User: The target is antibiotic biosynthesis monooxygenase from an Acidobacteriota bacterium.

Target sequence: MPKKAEREIVCIAQFTAKHGKEDELIAALHSLMAPTHKEKGCIRYELNQNIDNPRVITFIEKFASKEDFDLHCNMPYIKAHFEKSPQWAALRPGAPPPATTTFAL

Starting binder: DEVSEEDRDEYIRALARYVVDLAIRISRLRRAGDEDNDDEIELLINQFAFYFFQFEHLAEKSGNPDFDPLIPAARRLYRIVLSQ

Folding the sequences together gives this model.
């Protein structure tokens, strides 16, 4: 049961747009790409839209370490986006993210 | 134009549920003891951290006292999940 604090970190960050807010959410998330790519620890930061459900928007992220991932999640532009997320995204009760289905290839 | 306090607080409550649900999923996989799950557990831990950081920031910034006891509870859960 290894701790991998110094290994690369992969995260699949899923957002579900409120109905009719897909384009606005995508624009907001897209604006995070340039500053994130400038972070020294960012290896991959790719924005994707689910083919079957256009309200489901996903970042596929890779960072050089746990410390770099934590740093990213606490950047001022990331925190500012979190504060605005309820404007465009939904996290309805009883509907947790389908992380396991994404990973069970 | 901007996020209402009601919508913000509802979002924060949903984040708290996601954090707990992911912690439970991680705990169940760890108890199963199947090394084939190690990559899945790692990915779930990273998603757990993603939602935890959102919850921590929004709950603190909200100033809503309903969240005051939840913040240290979530921080304790974060330490437990990441310590294994």
């Amino acid at each position: 049961m290894p701790k991998k604090a110094e290994r690369e970190i992969v995260c699949i960050a899923q957002f579900t747009a409120k109905h009719g807010k897909e384009d606005e959410l995508i624009a907001a998330l897209h604006s995070l790409m340039a500053p994130t790519h400038k972070e020294k620890g960012c290896i991959r930061y790719e924005l994707n839209q689910n083919i079957d459900n256009p309200r489901v928007i996903t970042f596929i992220e890779k960072f050089a370490s746990k410390e770099d991932f934590d740093l990213h999640c606490n950047m001022p532009y990331i925190k500012a986006h979190f504060e605005k997320s309820p404007q465009w995204a939904a996290l309805r009760p009883g509907a947790p993210p389908p992380a396991t289905t994404t990973f069970a290839l | 134009d901007e996020v209402s306090e009601e919508d913000r607080d509802e979002y924060i409550r949903a984040l708290a549920r996601y954090v707990v649900d992911l912690a439970i999923r991680i705990s169940r996989l760890r108890r199963a003891g199947d090394e084939d799950n190690d990559d899945e557990i790692e990915l779930l831990i990273n998603q757990f951290a993603f939602y935890f950081f959102q919850f921590e920031h929004l709950a603190e910034k909200s100033g809503n006292p309903d969240f005051d006891p939840l913040i240290p509870a979530a921080r304790r859960l974060y330490r437990i999940v990441l310590s294994q």

Expert: All structures and binding changes discussed here come from a computational model of the interface, not from measurements.

User: If the binder carries phenylalanine in place of Tyr11 and aspartate in place of Glu42, does it bind more strongly?

Expert: No, predicted binding stays about the same, so the parent sequence stands. Phe11 keeps the target's Ser85, Pro86 and Leu91, trading Ala89 and Ala90 for Phe82, which suggests the hydroxyl is dispensable. Position 42 only grazes the target either way.

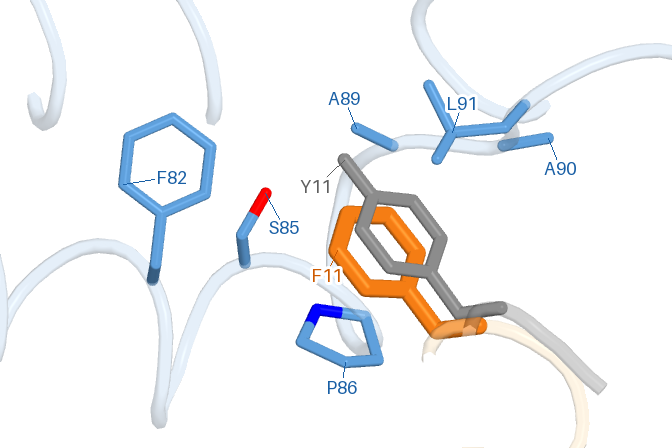
Phenylalanine in place of Tyr11 near the target's Pro86 and Leu91, with the old side chain gray, the new one orange and target residues blue. Dashes in these pictures mark polar contacts in a single prediction; the discussion ignores those that don't recur across predictions.

User: What do you anticipate from valine in place of Asp38 and glutamine in place of Glu42?

Expert: A large predicted decline. Neither position holds the target firmly before or after, so the contacts don't explain it.

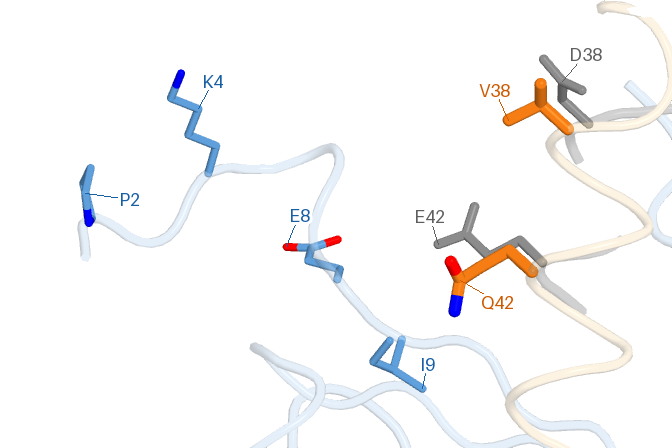
Valine in place of Asp38 and glutamine in place of Glu42, with the target's Lys4, Glu8 and Ile9.

User: Do glycine in place of Arg17 and tyrosine in place of His57 leave affinity intact?

Expert: Yes, predicted affinity holds, and the parent sequence stays. Like histidine, Tyr57 lies against the target's Lys79 and Glu83 and hydrogen bonds to the latter, so either polar ring seems to serve. Position 17 has no lasting contact.

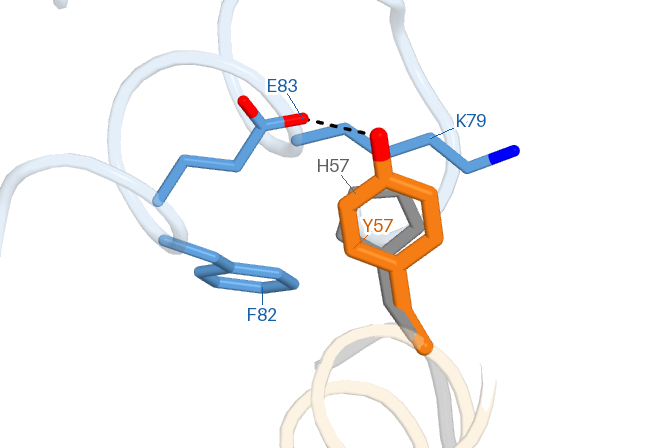
Tyrosine in place of His57, beside the target's Lys79 and Glu83.

User: Does binding strengthen with glutamate in place of Asp1 and arginine in place of Glu40?

Expert: No, it is predicted to weaken sharply. Residue 1 keeps its backbone hydrogen bond to the target's Gln87, and neither residue at 40 engages the target, leaving the loss unexplained.

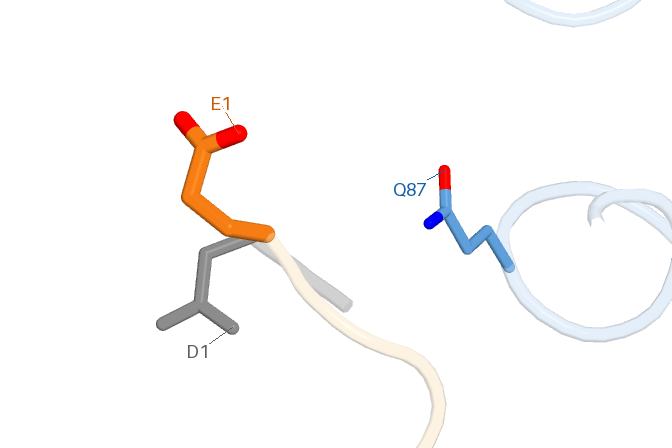
Glutamate in place of Asp1, beside the target's Gln87.

User: What do you expect from glutamine in place of Tyr18, alanine in place of Asn46 and valine in place of Phe50?

Expert: A steep predicted decline, with no reliable placement on the target. In the parent sequence, Tyr18 covers the target's Leu91, Ala95 and Pro96, Asn46 hydrogen bonds to its Val10 backbone, and Phe50 rests on its Ala13, Phe15 and Phe82. Valine may be too small for that last hydrophobic patch, but three changes cloud the cause.

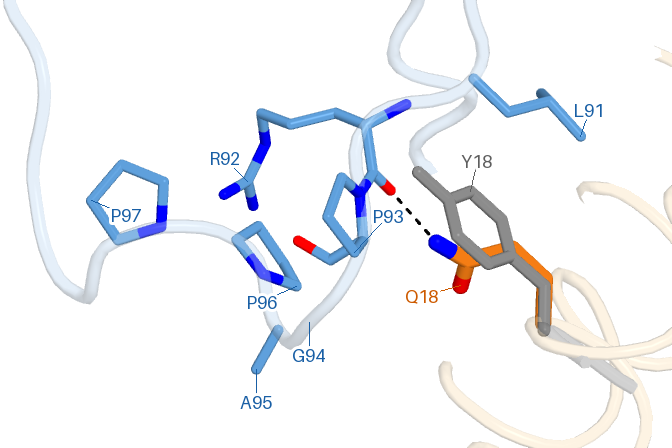
Glutamine in place of Tyr18, with the target's loop from Leu91 to Pro97.

User: Does affinity survive lysine in place of Leu58 and phenylalanine in place of Leu82?

Expert: No, predicted affinity drops heavily, and the binding arrangement becomes uncertain. Leu58 normally meets the target's Phe82 and Glu83, while the binder's Leu82 touches the target's Lys66. A charge may sit poorly beside the target's aromatic ring, though either replacement could be responsible.

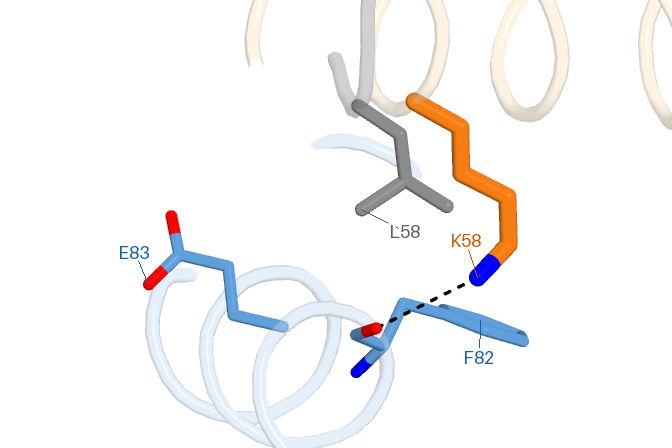
Lysine in place of Leu58, near the target's Phe82 and Glu83.

User: Is binding stronger with asparagine in place of Ala14, methionine in place of Glu42 and glutamate in place of Tyr51?

Expert: No, the model has it weakening. Glu51 forms a salt bridge with the target's Arg92 where tyrosine made only glancing contacts, Asn14 still touches the target's Leu91, and Met42 finds no partner. But the binder's Tyr18 loses the target's Leu91 and Ala95. Added polarity may suit this largely nonpolar loop badly.

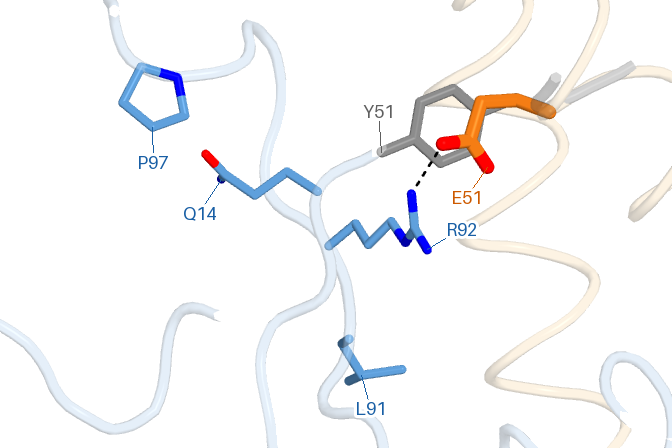
Glutamate in place of Tyr51, near the target's Leu91 and Arg92.

User: What outcome do you anticipate for alanine in place of Leu15 and tyrosine in place of Phe53?

Expert: A predicted improvement, and this candidate becomes the parent sequence. On the binder's second helix, Tyr53 keeps the ring's contacts with the target's Asp70 and Cys73, reaches Asn74, and adds a hydrogen bond to Asp70, a natural acceptor for a hydroxyl. Ala15 largely releases the target's Leu91, and the binder's Tyr51 now settles against it. Either replacement may contribute.

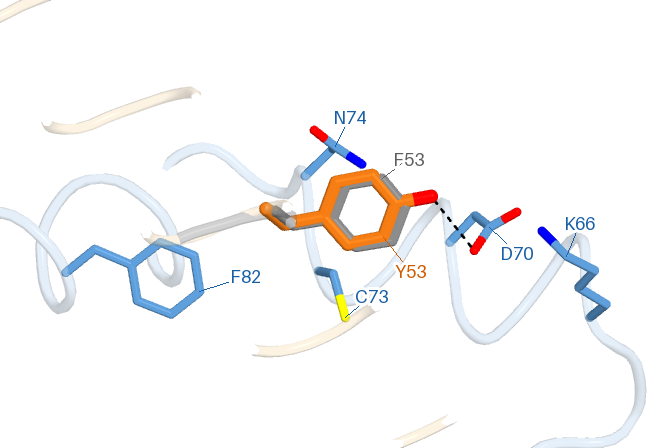
Tyrosine in place of Phe53, with the target's Asp70, Cys73 and Asn74.

User: Is affinity intact with isoleucine in place of Tyr11, glutamine in place of Tyr18 and valine in place of Tyr51?

Expert: No, computed affinity falls a long way. Ile11 retains only the target's Pro86, giving up Ala89, Ala90 and Leu91. Gln18 touches the target's Arg92 and Pro93 but loses Leu91, Pro96 and a hydrogen bond. Val51 loses both its packing and a hydrogen bond to the target's Gln14 backbone. Removing all three rings probably uncovers too much of the loop.

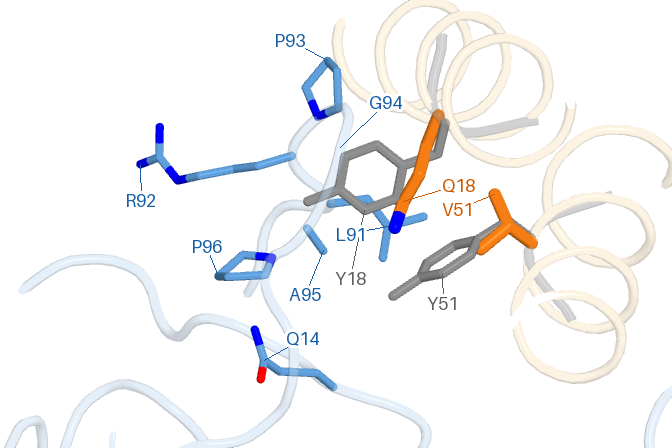
Glutamine in place of Tyr18 and valine in place of Tyr51, with the target's Gln14, Leu91 and Pro96.

User: Does binding get stronger with glutamate in place of Asp1, lysine in place of Leu58 and glutamine in place of Lys61?

Expert: No, the prediction is much weaker, without a dependable bound structure. The candidate removes Leu58 from the target's Phe82 and the charge that pairs Lys61 with the target's Glu83. Glu1 and Lys58 each appear in an earlier setback too, so blame is hard to assign.

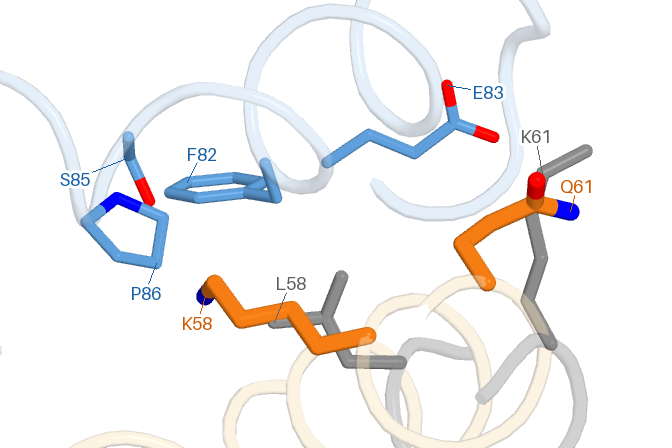
Lysine in place of Leu58 and glutamine in place of Lys61, near the target's Phe82 and Glu83.

User: What should I expect from arginine in place of Asn46 and glutamate in place of Gln47?

Expert: A large predicted decline. The original amides hydrogen bond to the target's strand backbone at Val10 and Ile12. Arg46 instead forms a salt bridge with the target's Asp70, and Glu47 bonds to its Thr101 backbone. These new partners apparently cannot make up for leaving that strand.

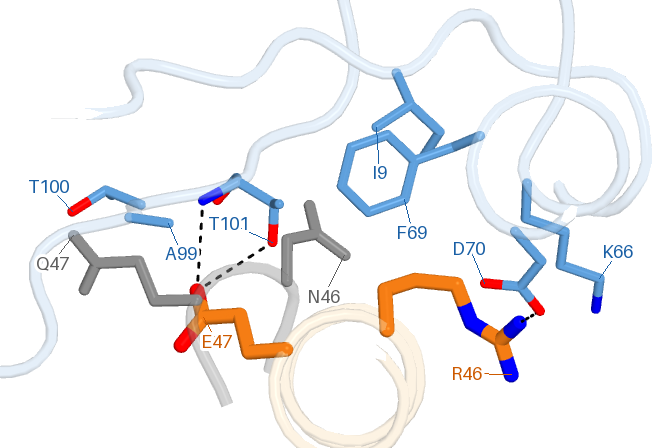
Arginine in place of Asn46 and glutamate in place of Gln47, with the target's Ile9, Asp70 and Thr101.

User: Do aspartate in place of Glu2, alanine in place of Lys61 and asparagine in place of Tyr78 preserve affinity?

Expert: No, predicted affinity drops. Ala61 cannot form the salt bridge to the target's Glu83, and the shorter Asn78 loses the hydrogen bond to its Lys66. Position 2 just brushes the target's Gln87 either way. The two polar losses together may explain the decline.

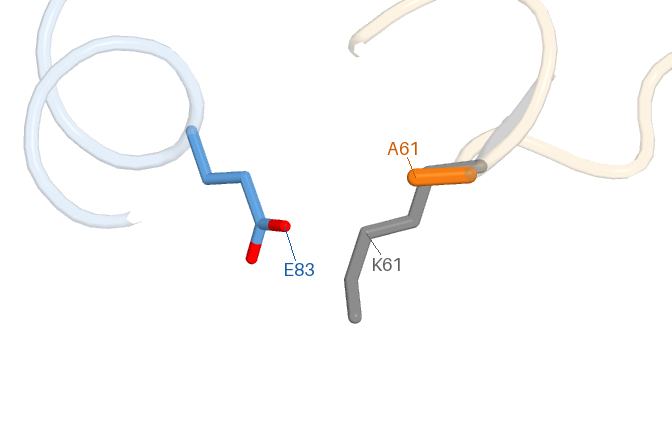
Alanine in place of Lys61, beside the target's Glu83.

User: Does binding strengthen with phenylalanine in place of Tyr11, glutamine in place of Tyr18 and methionine in place of Gln54?

Expert: Yes, it is predicted to strengthen, making this the new parent sequence. Gln54 touches only the target's Phe82, whereas the flexible, nonpolar Met54 reaches its Phe15, Phe82 and Leu91. Phe11 stays on the target's Pro86 and Leu91, while Gln18 nearly leaves the loop and the binder's Lys61 loses its salt bridge. Phe11 brings no evident gain in the first candidate, so methionine is the likeliest contributor, though it is never tested alone.

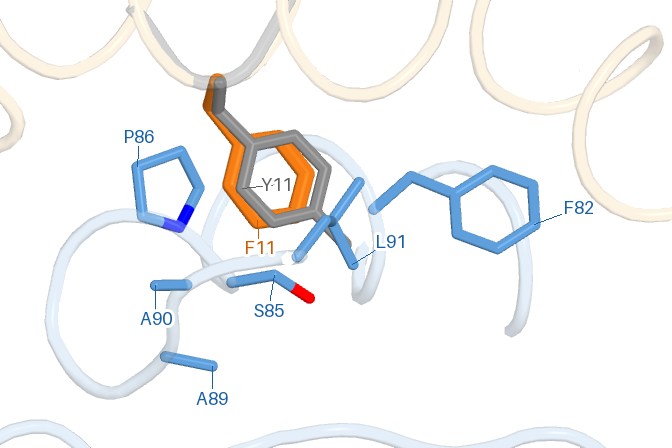
Phenylalanine in place of Tyr11, with the target's Ser85, Pro86, Ala90 and Leu91.

User: What do you anticipate from serine in place of Asp1 and alanine in place of Asn46?

Expert: Essentially no predicted change, so the parent sequence stays. Ser1 lets go of the target's Gln87. Ala46 gives up the hydrogen bond to the target's Val10 but nestles against Cys11 and Phe69, which may compensate.

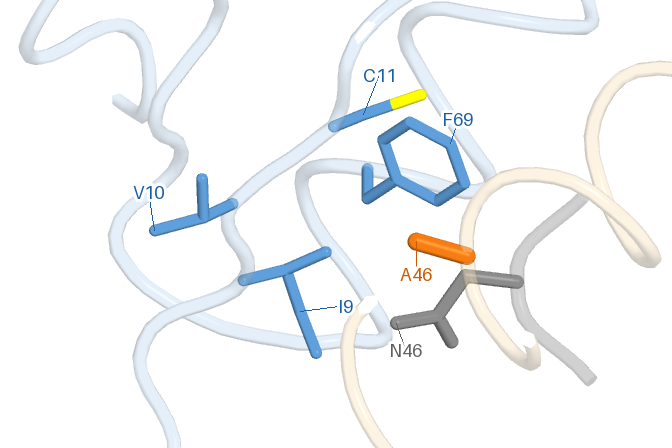
Alanine in place of Asn46, near the target's Val10, Cys11 and Phe69.

User: Is affinity intact with alanine in place of Asn46 and glutamate in place of Leu82?

Expert: Yes, the model leaves it about level, and neither replacement is kept. Ala46 makes the same exchange, and Glu82 turns leucine's packing on the target's Lys66 into a salt bridge. That lysine seems to accept either partner.

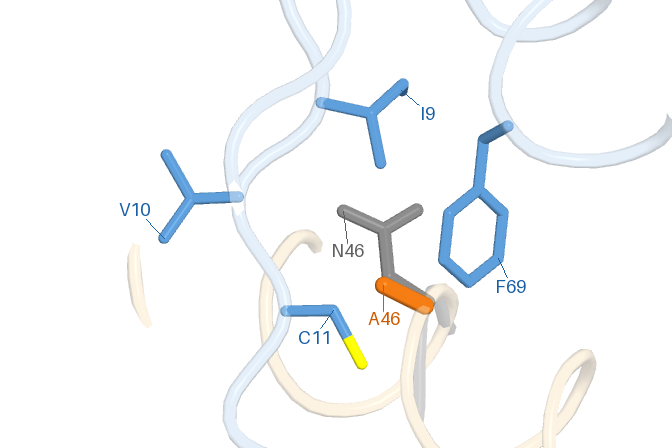
Alanine in place of Asn46, with the target's Ile9, Cys11 and Phe69.

User: Do histidine in place of Glu42 and alanine in place of Asn46 strengthen binding?

Expert: No, predicted binding barely moves, and the parent sequence remains. Ala46 again meets the target's Cys11 and Phe69. Position 42, unengaged before, now hydrogen bonds to the target's Arg7, which also pairs with the binder's Asp38. Such polar contacts may gain little over contact with water.

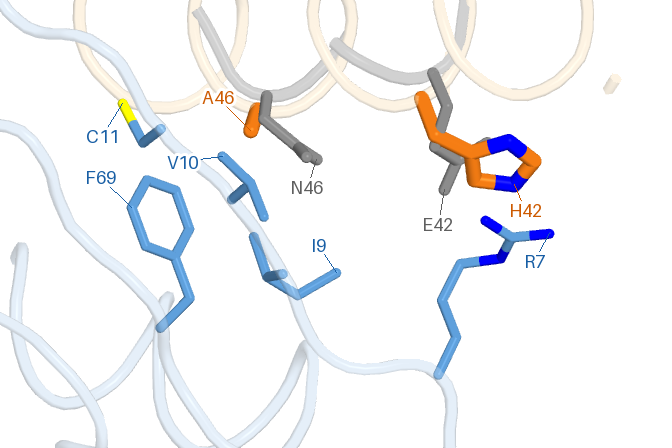
Histidine in place of Glu42 and alanine in place of Asn46, with the target's Arg7, Cys11 and Phe69.

User: What do you expect from leucine in place of Val3, tryptophan in place of Phe50 and histidine in place of Lys61?

Expert: A severe predicted decline, with no trustworthy docked structure. Val3 ordinarily touches the target's Lys84, Pro86 and Gln87, and Lys61 its Glu83. Tryptophan may crowd the site that Phe50 fills. Together with the valine candidate, this suggests a narrow size preference, though both carry other replacements.

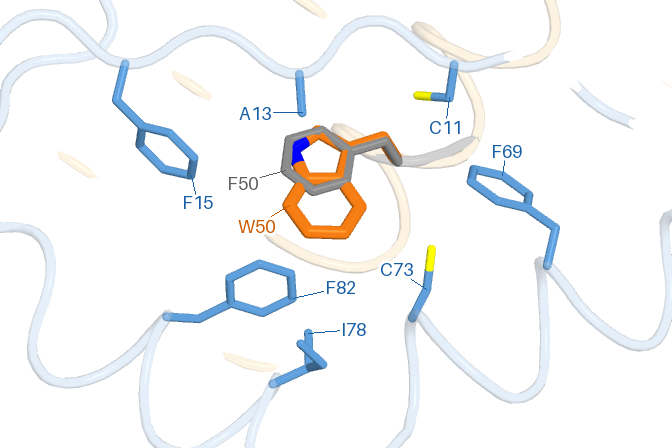
Tryptophan in place of Phe50, overlaid on the parent sequence's pose, with the target's Ala13, Phe15 and Phe82.

User: Does affinity hold with methionine in place of Leu43 and asparagine in place of Leu58?

Expert: No, predicted affinity plunges, and the model cannot place the binder with confidence. Leu43 normally lies on the target's Val10 and Ile12, and methionine may fit differently. Every candidate with a polar residue at 58 fares this badly, hinting that the target's Phe82 needs a nonpolar neighbor there.

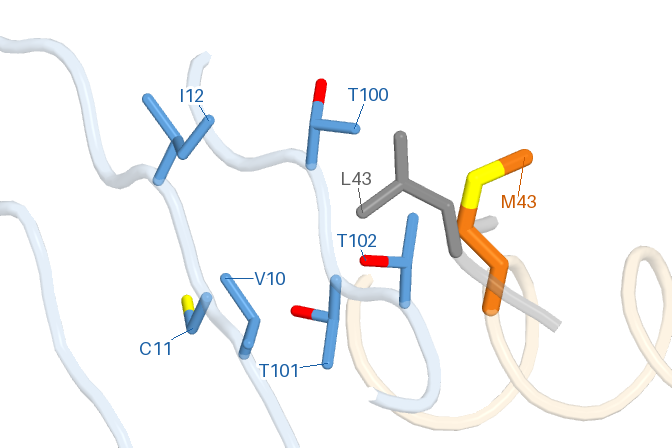
Methionine in place of Leu43, near the target's Val10 and Ile12.

User: Is binding stronger with histidine in place of Glu42, alanine in place of Asn46 and lysine in place of Ala49?

Expert: No, it is predicted to stay about the same, so the parent sequence stands. His42 and Ala46 repeat their contacts. Where Ala49 only skims the target's Phe69, Lys49 forms a salt bridge with its Asp70. Meanwhile the binder's Tyr53 loses the target's Asn74, and the binder's Tyr78 its hydrogen bond to the target's Lys66, possibly offsetting the gain.

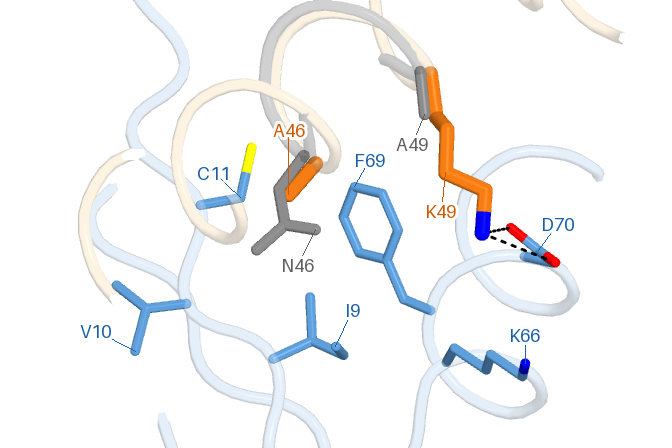
Alanine in place of Asn46 and lysine in place of Ala49, with the target's Cys11, Phe69 and Asp70.

User: Which design is best overall?

Expert: The one that carries Ala15 and Tyr53, then adds Phe11, Gln18 and Met54. It is predicted to bind far better than the starting binder, with a confidently modelled interface.

Final binder: DEVSEEDRDEFIRAAARQVVDLAIRISRLRRAGDEDNDDEIELLINQFAFYFYMFEHLAEKSGNPDFDPLIPAARRLYRIVLSQ

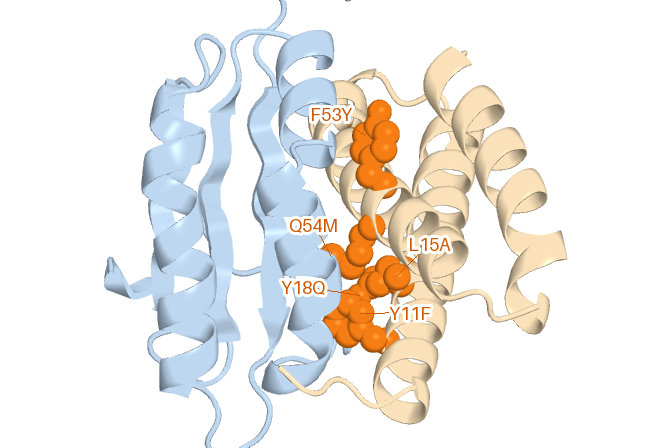
The final complex, with the target pale blue, the binder pale orange and side chains that differ from the start as orange spheres.

User: What does this target want from a binder?

Expert: The predictions favor nonpolar coverage of the target's Phe15, Phe82 and Leu91, supplied by the binder's Phe50, Met54 and Leu58, with an aromatic ring at binder position 11 over the target's Pro86 and Leu91. Along the target's strand, they favor the binder's Leu43 and Gln47, with asparagine or alanine at 46. Around these, the binder's Tyr53 offers a hydroxyl to the target's Asp70, and histidine or tyrosine at 57 bonds to the target's Glu83. The binder's Lys61 and Tyr78 are safer left together, while its position 82 accepts leucine or glutamate.

They disfavor polar residues at binder position 58, resizing Phe50, charging 46 and 47 together, and stripping the rings from 11, 18 and 51 at once. New salt bridges bring no clear predicted gain. Since every candidate combines replacements, each single-position preference remains an inference.